A tryptophan on a surface loop was the landmark of this site, amid many acidic residues and a hydrophobic leucine–phenylalanine pair. The target was a DUF6985 domain-containing protein from Flavobacteriaceae, and its partner was a 73-residue minibinder.

Target sequence: MKIDYSEKEDIYYSDVKFNSLEEFEKLREPKALIRIDFHTLFEKPTIEQKNALDYLVENEKGIFDKMVIGIIDRYNKEVLSKFKDYAEFLPIINEPLDLKRELSIDNIIVSDKHINGTSYIMYKGDCSWDDEHGFCAVMNKNQFIEFGFWDLHY

Starting binder: MDLDKLKFLKKDGSKAEVRYDGDDEDEAVEAARRFMAEQGFRILEMKVLQKEDHRGDPYVLLRLKIEPLDEQQ

The predicted pose of the binder on its target:
């Protein structure tokens, strides 16, 4: 997997095609490639970050499916209760197709934090129920770890 | 005040990454120096990057090499 460096942004990155993500975004002019950024600080990507990328590329569908399930669960358990005064105006999200209409993913970020040899991965983008804050879903391998605002820095 | 616009993203013993909400690089640099000095560090090297959040709102990202104040032996 090729990792490039952007001097303008001071970031290592990789452009990757993911079939599950491409299908998920069909309704919003799907992108041929999604950008994967590596959170580094005056350093090149670590072995743990490279391991995370390798795992993601090999297991993309399974990871994406578990992320979607995790987001749906957190939406129904946490988001709806937080905005209960506006619940009648919030979308009904019970299955992946419902989420597809309400959420878009802009990029994937490989964290510099890791556990058991593999870095965490963050999916980030926009969501219809919180335009101001967006969203971030945190995965480690195929496990759903955390859900929060776009600016979450895991 | 202006320090309220700073968000500390990452730090180890010699490096830090700081976000400043807004587009004024001079304000961001001044805020970062004050913040790091309060934490007991001086800044040795700084990269200043203009960024945008998911809504397109600007912020400044500061990537710092730092050292402790008064740690000469």
């Amino acid at each position: 997997m090729k990792i490039d460096y952007s001097e303008k942004e001071d970031i290592y990155y990789s452009d990757v095609k993911f079939n599950s993500l491409e299908e998920f975004e069909k309704l919003r002019e799907p992108k041929a490639l999604i950008r994967i950024d590596f959170h580094t600080l005056f350093e090149k990507p670590t072995i743990e970050q490279k391991n995370a990328l390798d795992y993601l590329v090999e297991n993309e569908k399974g990871i994406f499916d578990k992320m979607v399930i995790g987001i749906i669960d957190r939406y129904n358990k946490e988001v709806l209760s937080k905005f209960k005064d506006y619940a009648e105006f919030l979308p009904i999200i019970n299955e992946p197709l419902d989420l597809k209409r309400e959420l878009s993913i802009d990029n994937i970020i490989v964290s510099d934090k890791h556990i058991n040899g593999t870095s965490y991965i963050m999916y980030k983008g926009d969501c219809s129920w919180d335009d101001e804050h967006g969203f971030c879903a945190v995965m480690n391998k195929n496990q759903f770890i955390e859900f929060g605002f776009w600016d979450l820095h895991y | 005040m202006d320090l309220d616009k700073l968000k500390f993203l990452k730090k180890d013993g010699s490096k830090a990454e700081v976000r400043y909400d807004g587009d004024d690089e001079d304000e961001a640099v001044e805020a970062a120096r004050r913040f790091m000095a309060e934490q007991g560090f001086r800044i040795l090297e700084m990269k200043v990057l203009q960024k945008e959040d998911h809504r397109g709102d600007p912020y400044v990202l500061l990537r710092l090499k730092i050292e402790p104040l008064d740690e000469q032996q």

That tryptophan, Trp150, met the binder's Asp53 and His54, while the binder's strands presented lysines and an arginine to the target's Asp10, Leu41, Phe42 and Glu43. All structures and binding effects here were computed, and would need experiments to confirm them.

## Variant 1

With L9Y and R19K, the binder was expected to bind about as tightly as before. Its new tyrosine rested against the target's His153, as leucine had, and position 19 stayed peripheral. Binder Lys11 took over from Lys10 in pairing with target Asp112. The starting design remained the running best.

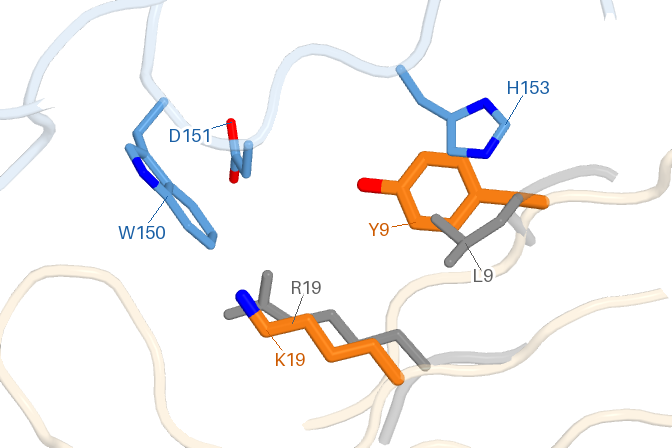
L9Y and R19K near target Trp150, Asp151 and His153, with old side chains gray, new ones orange and target residues blue. Dashes in these pictures mark polar contacts in a single prediction; the text follows the consensus of the predictions, so the two can differ.

## Variant 2

Once L9M, K15A and Y59E were introduced, the binder was predicted to hold the target more loosely. Methionine preserved the contact with target His153, and position 59 had little to lose. Alanine, however, reached only target Leu41, giving up Phe42 and the salt bridge to Glu43. That was a plausible cost, although contacts also disappeared elsewhere.

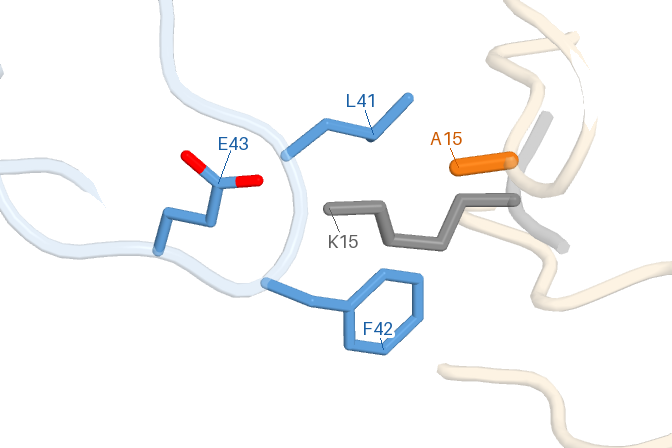
K15A beside target Leu41, Phe42 and Glu43.

## Variant 3

The K47R and L49I mutations were roughly neutral for predicted affinity. Arginine kept lysine's positive charge, its salt bridge to target Asp10 and its packing against Phe42. Isoleucine added contact with target Glu9, without a clear overall gain.

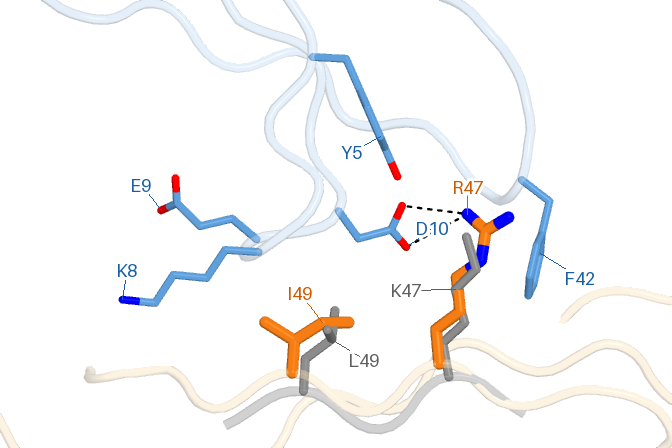
K47R and L49I with target Tyr5, Lys8, Glu9, Asp10 and Phe42.

## Variant 4

With E17L, K47F and H54R, binding was expected to be far weaker, and the binder could not be reliably placed. Its His54 had lain against Trp150 and hydrogen-bonded to the target backbone at Asp131, Glu132 and Gly134. Arginine may have fitted that niche poorly, but phenylalanine also removed a charge facing target Asp10, so the blame could not be assigned.

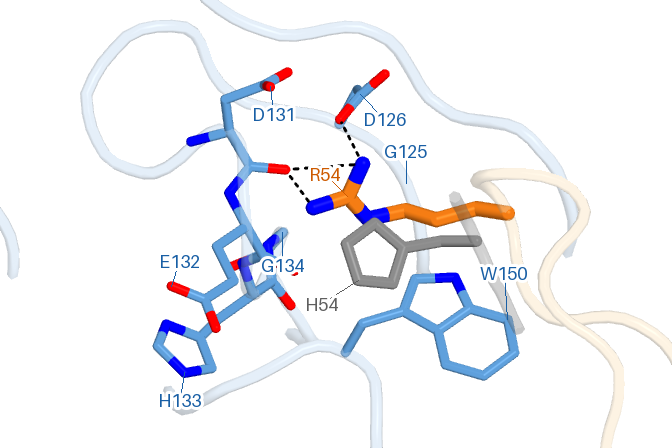
H54R among target Asp126, Asp131 to Gly134, and Trp150.

## Variant 5

Once A16S, D53S and R63Y were made, modelled binding became much looser, with no trustworthy arrangement of the complex. Binder Arg63 had paired with target Asp10, hydrogen-bonded to the backbone of Asp10 and Thr40, and lain across Leu41 and Phe42. An uncharged ring probably could not do all that, though shortening binder Asp53 beside target Trp150 may also have mattered.

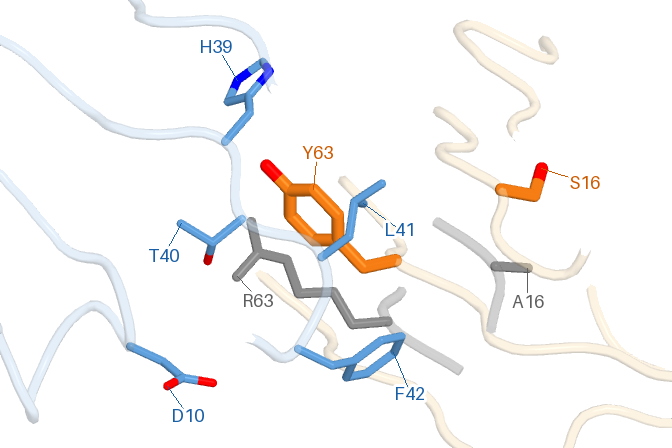
R63Y and A16S near target Asp10 and His39 to Phe42.

## Variant 6

Together, K15E, K47R and R55K reduced predicted affinity. Binder Glu15 still touched target Leu41 and Phe42, but now set a negative charge near Glu43, suggesting repulsion in place of attraction. Binder Arg47 kept the old contacts, while position 55 switched its salt bridge from target Asp131 to Glu132.

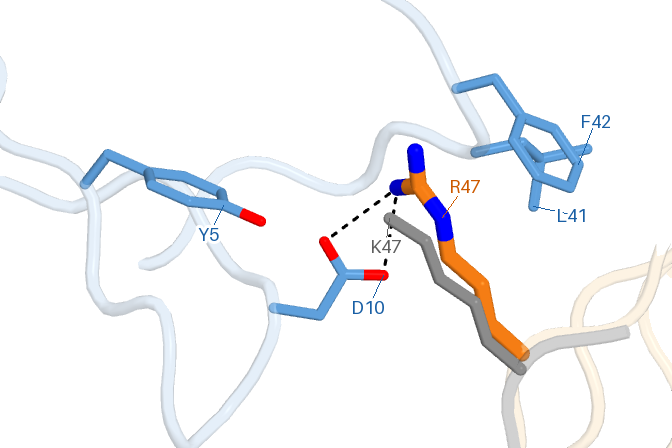
K47R with target Tyr5, Asp10, Leu41 and Phe42.

## Variant 7

With R55V, R63V and L64M, the binder was expected to bind far less tightly, and its placement was uncertain. The two arginines had formed salt bridges with target Asp131 and Asp10. Short, uncharged valines could replace neither, which seemed a likelier cause than the mutation at the binder's marginal position 64.

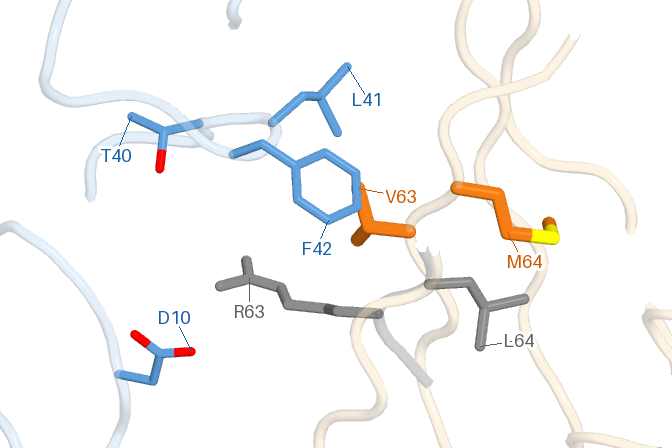
R63V and L64M beside target Asp10 and Thr40 to Phe42.

## Variant 8

Carrying K7G, A16R and K47R, the binder was predicted to bind much as before. Glycine gave up a salt bridge to target Asp151, suggesting that this pairing was dispensable. Binder Arg16 only grazed target Leu41, and arginine again stood in for lysine at 47.

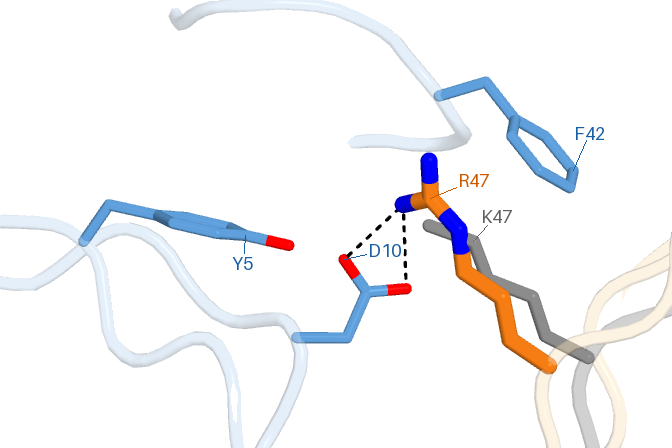
K47R near target Tyr5, Asp10 and Phe42.

## Variant 9

The K10H, D53E and K65Y mutations sharply reduced computed affinity and left no dependable model of the complex. The original residues had touched target Asp112, Trp150 and Phe42, respectively. Removing two positive charges opposite an acidic surface may have hurt, but no single cause stood out.

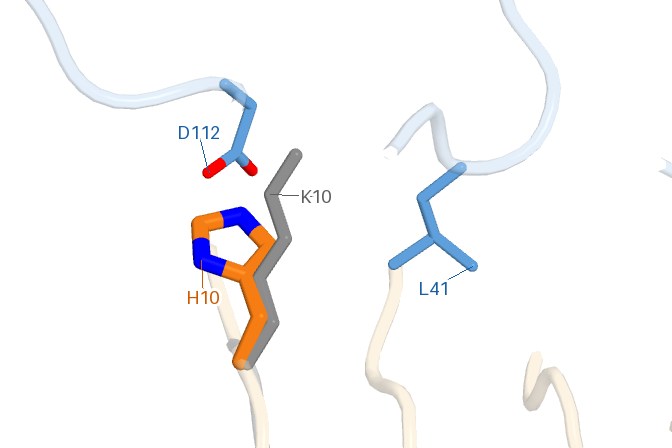
K10H near target Leu41 and Asp112, with the variant laid onto the earlier design's pose.

## Variant 10

With L9F, H54K and L64F, weaker binding was expected. Binder Lys54 gained salt bridges to target Asp106 and Asp126 but lost histidine's backbone hydrogen bonds, hinting that fit mattered more than charge here. Binder Phe9 also lost steady contact with target His153, so histidine's share was unclear.

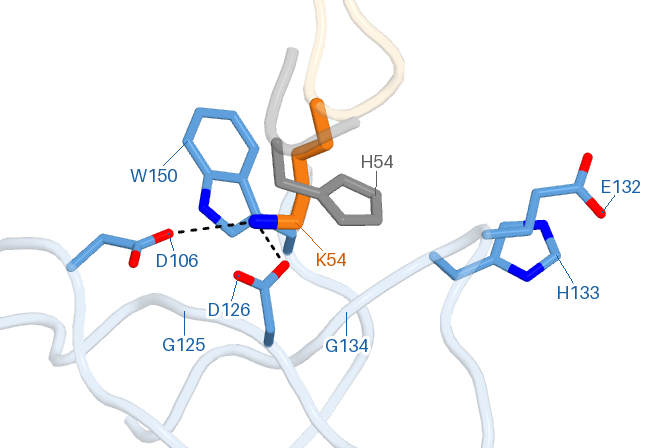
H54K among target Asp106, Asp126, Glu132 to Gly134, and Trp150.

## Variant 11

Once K15N and E17R were introduced, predicted binding was far looser, with no reliable bound position. Both original residues had leaned on target Leu41. Asparagine may have been too short to reach target Glu43, and the charge reversal at binder position 17 could have contributed. The running best was still the starting design.

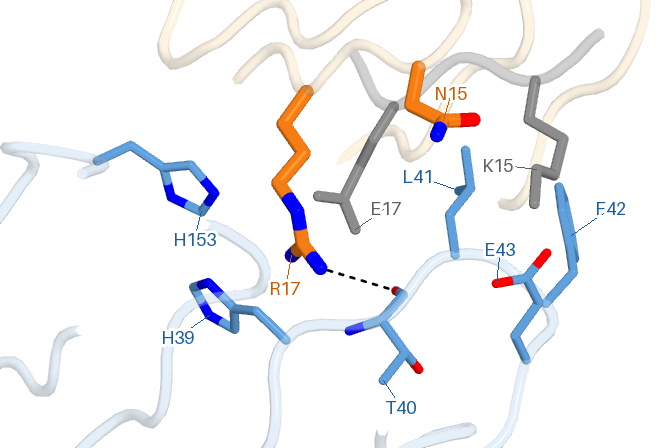
E17R and K15N with target His39 to Glu43 and His153.

## Variant 12

The E52W and R63K mutations enhanced predicted affinity. Lysine retained arginine's salt bridge, backbone hydrogen bonds and hydrophobic contacts, and added packing against target Asp10. Unlike tyrosine or valine, it still offered a flexible chain with a positive tip. The new tryptophan only brushed target Trp150, but neither mutation was tested alone. Both were carried forward in the new running best.

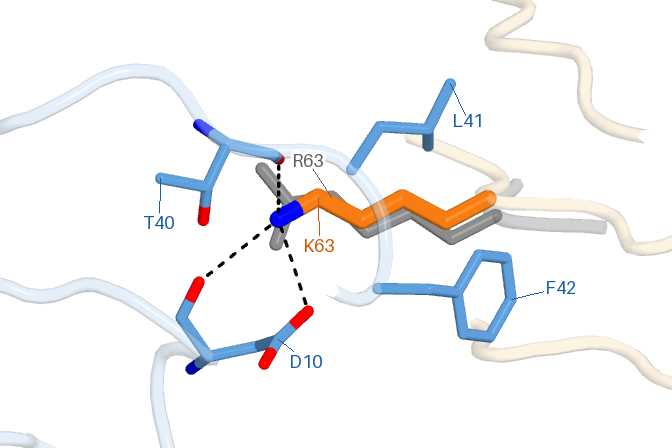
R63K beside target Asp10, Thr40, Leu41 and Phe42.

## Variant 13

With L9I, L49A and R55K added, the binder was expected to bind less tightly than the running best. Isoleucine still met target His153, but alanine lost Asp10 and kept only Glu9. Binder Lys55 again traded target Asp131 for Glu132 as its salt-bridge partner. Either shift might have explained the decline.

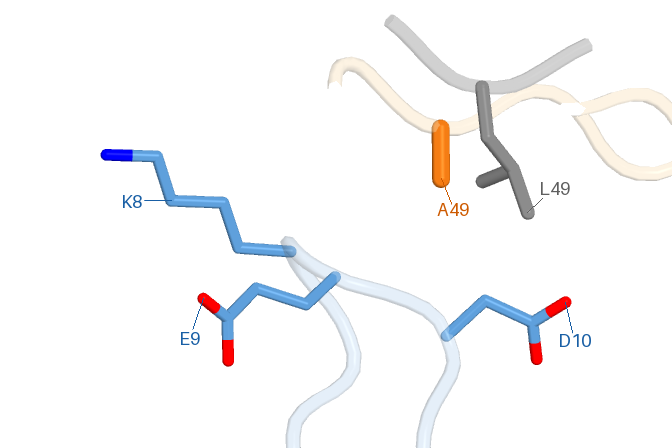
L49A near target Lys8, Glu9 and Asp10.

## Variant 14

Once K15I, R19K and L49R were made, the binder was modelled as binding far more loosely, and in a different orientation. Isoleucine met target His39 instead of Leu41, Phe42 and Glu43, while the new arginine reached target Tyr5, Asp10 and Phe42. These contacts apparently did not make up for the original arrangement.

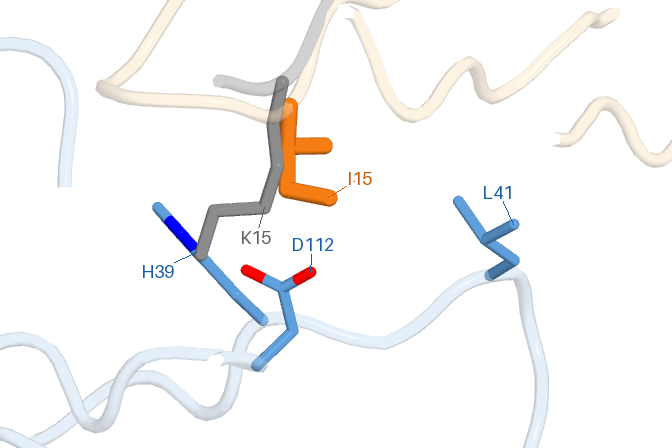
K15I with target His39, Leu41 and Asp112, the old binder laid onto the new pose.

## Variant 15

The K10L, R19I and Y59H mutations greatly reduced predicted affinity, leaving the binding geometry unresolved. Binder positions 19 and 59 had only skimmed the target, whereas Lys10 had paired with target Asp112. Leucine could not form that salt bridge, which offered one possible explanation.

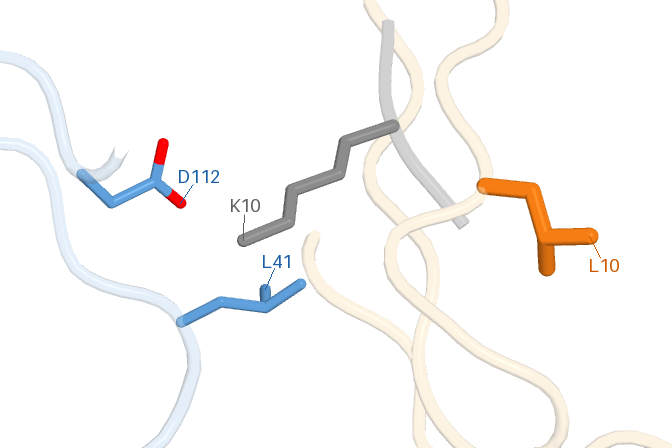
K10L near target Leu41 and Asp112, with the variant laid onto the earlier design's pose.

## Variant 16

With F8V, K15Q and K51R, the binder was expected to bind more tightly. Glutamine let go of target Phe42 but kept Leu41 and hydrogen-bonded to Glu43, so a positive charge seemed unnecessary there. Arginine retained the hydrogen bond to target Glu9's backbone and added packing against Ile11. Binder Glu17 gained a hydrogen bond to target His153, while position 8 still made no lasting contact. Credit belonged to the combination, which became the running best.

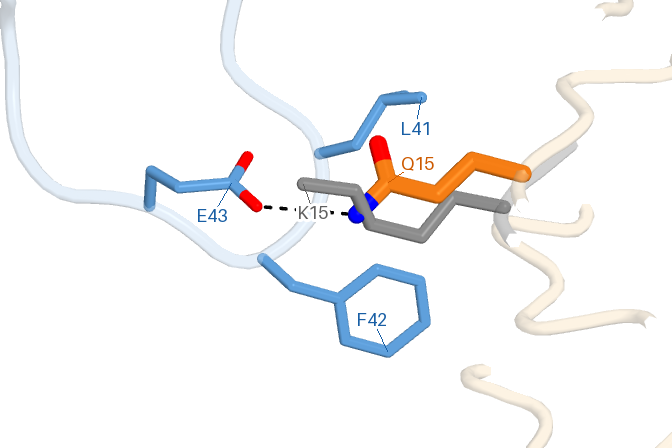
K15Q beside target Leu41, Phe42 and Glu43.

## What the target wanted

The best design overall combined F8V, K15Q, K51R, E52W and R63K. It was predicted to bind far better than the start, with a confidently modelled interface.

Final binder: MDLDKLKVLKKDGSQAEVRYDGDDEDEAVEAARRFMAEQGFRILEMKVLQRWDHRGDPYVLLKLKIEPLDEQQ

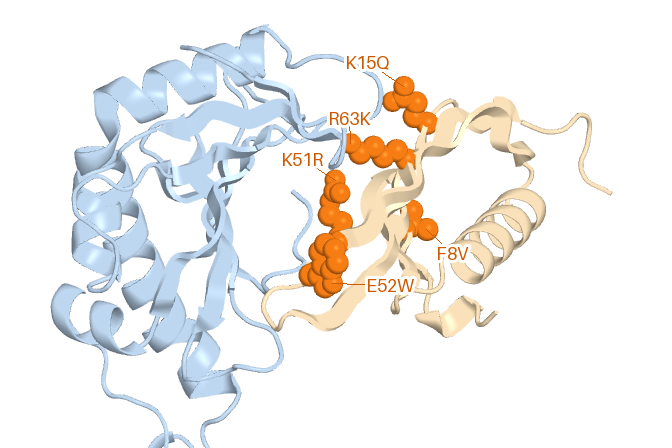
The final complex, with the target pale blue, the binder pale orange and side chains that differed from the start as orange spheres.

Because mutations always came in groups, the lessons for single positions remained inferences. The predictions favored flexible, positive side chains at binder positions 63 and 47, pairing with target Asp10 while lying against Phe42. They favored histidine at 54, bonding to the target's loop backbone beside Trp150, and a long hydrogen-bond donor, glutamine or lysine, at 15, reaching across target Leu41 to Glu43. The binder's Lys10, Glu17, Leu49, Arg51 and Arg55 supported that core.

The predictions disfavored variants that removed the positive charge at binder positions 10, 47 or 63, replaced His54, or put a short, hydrophobic or acidic residue at 15. Even on this acidic surface, they favored side chains that preserved local packing and hydrogen bonds over simply adding positive charge.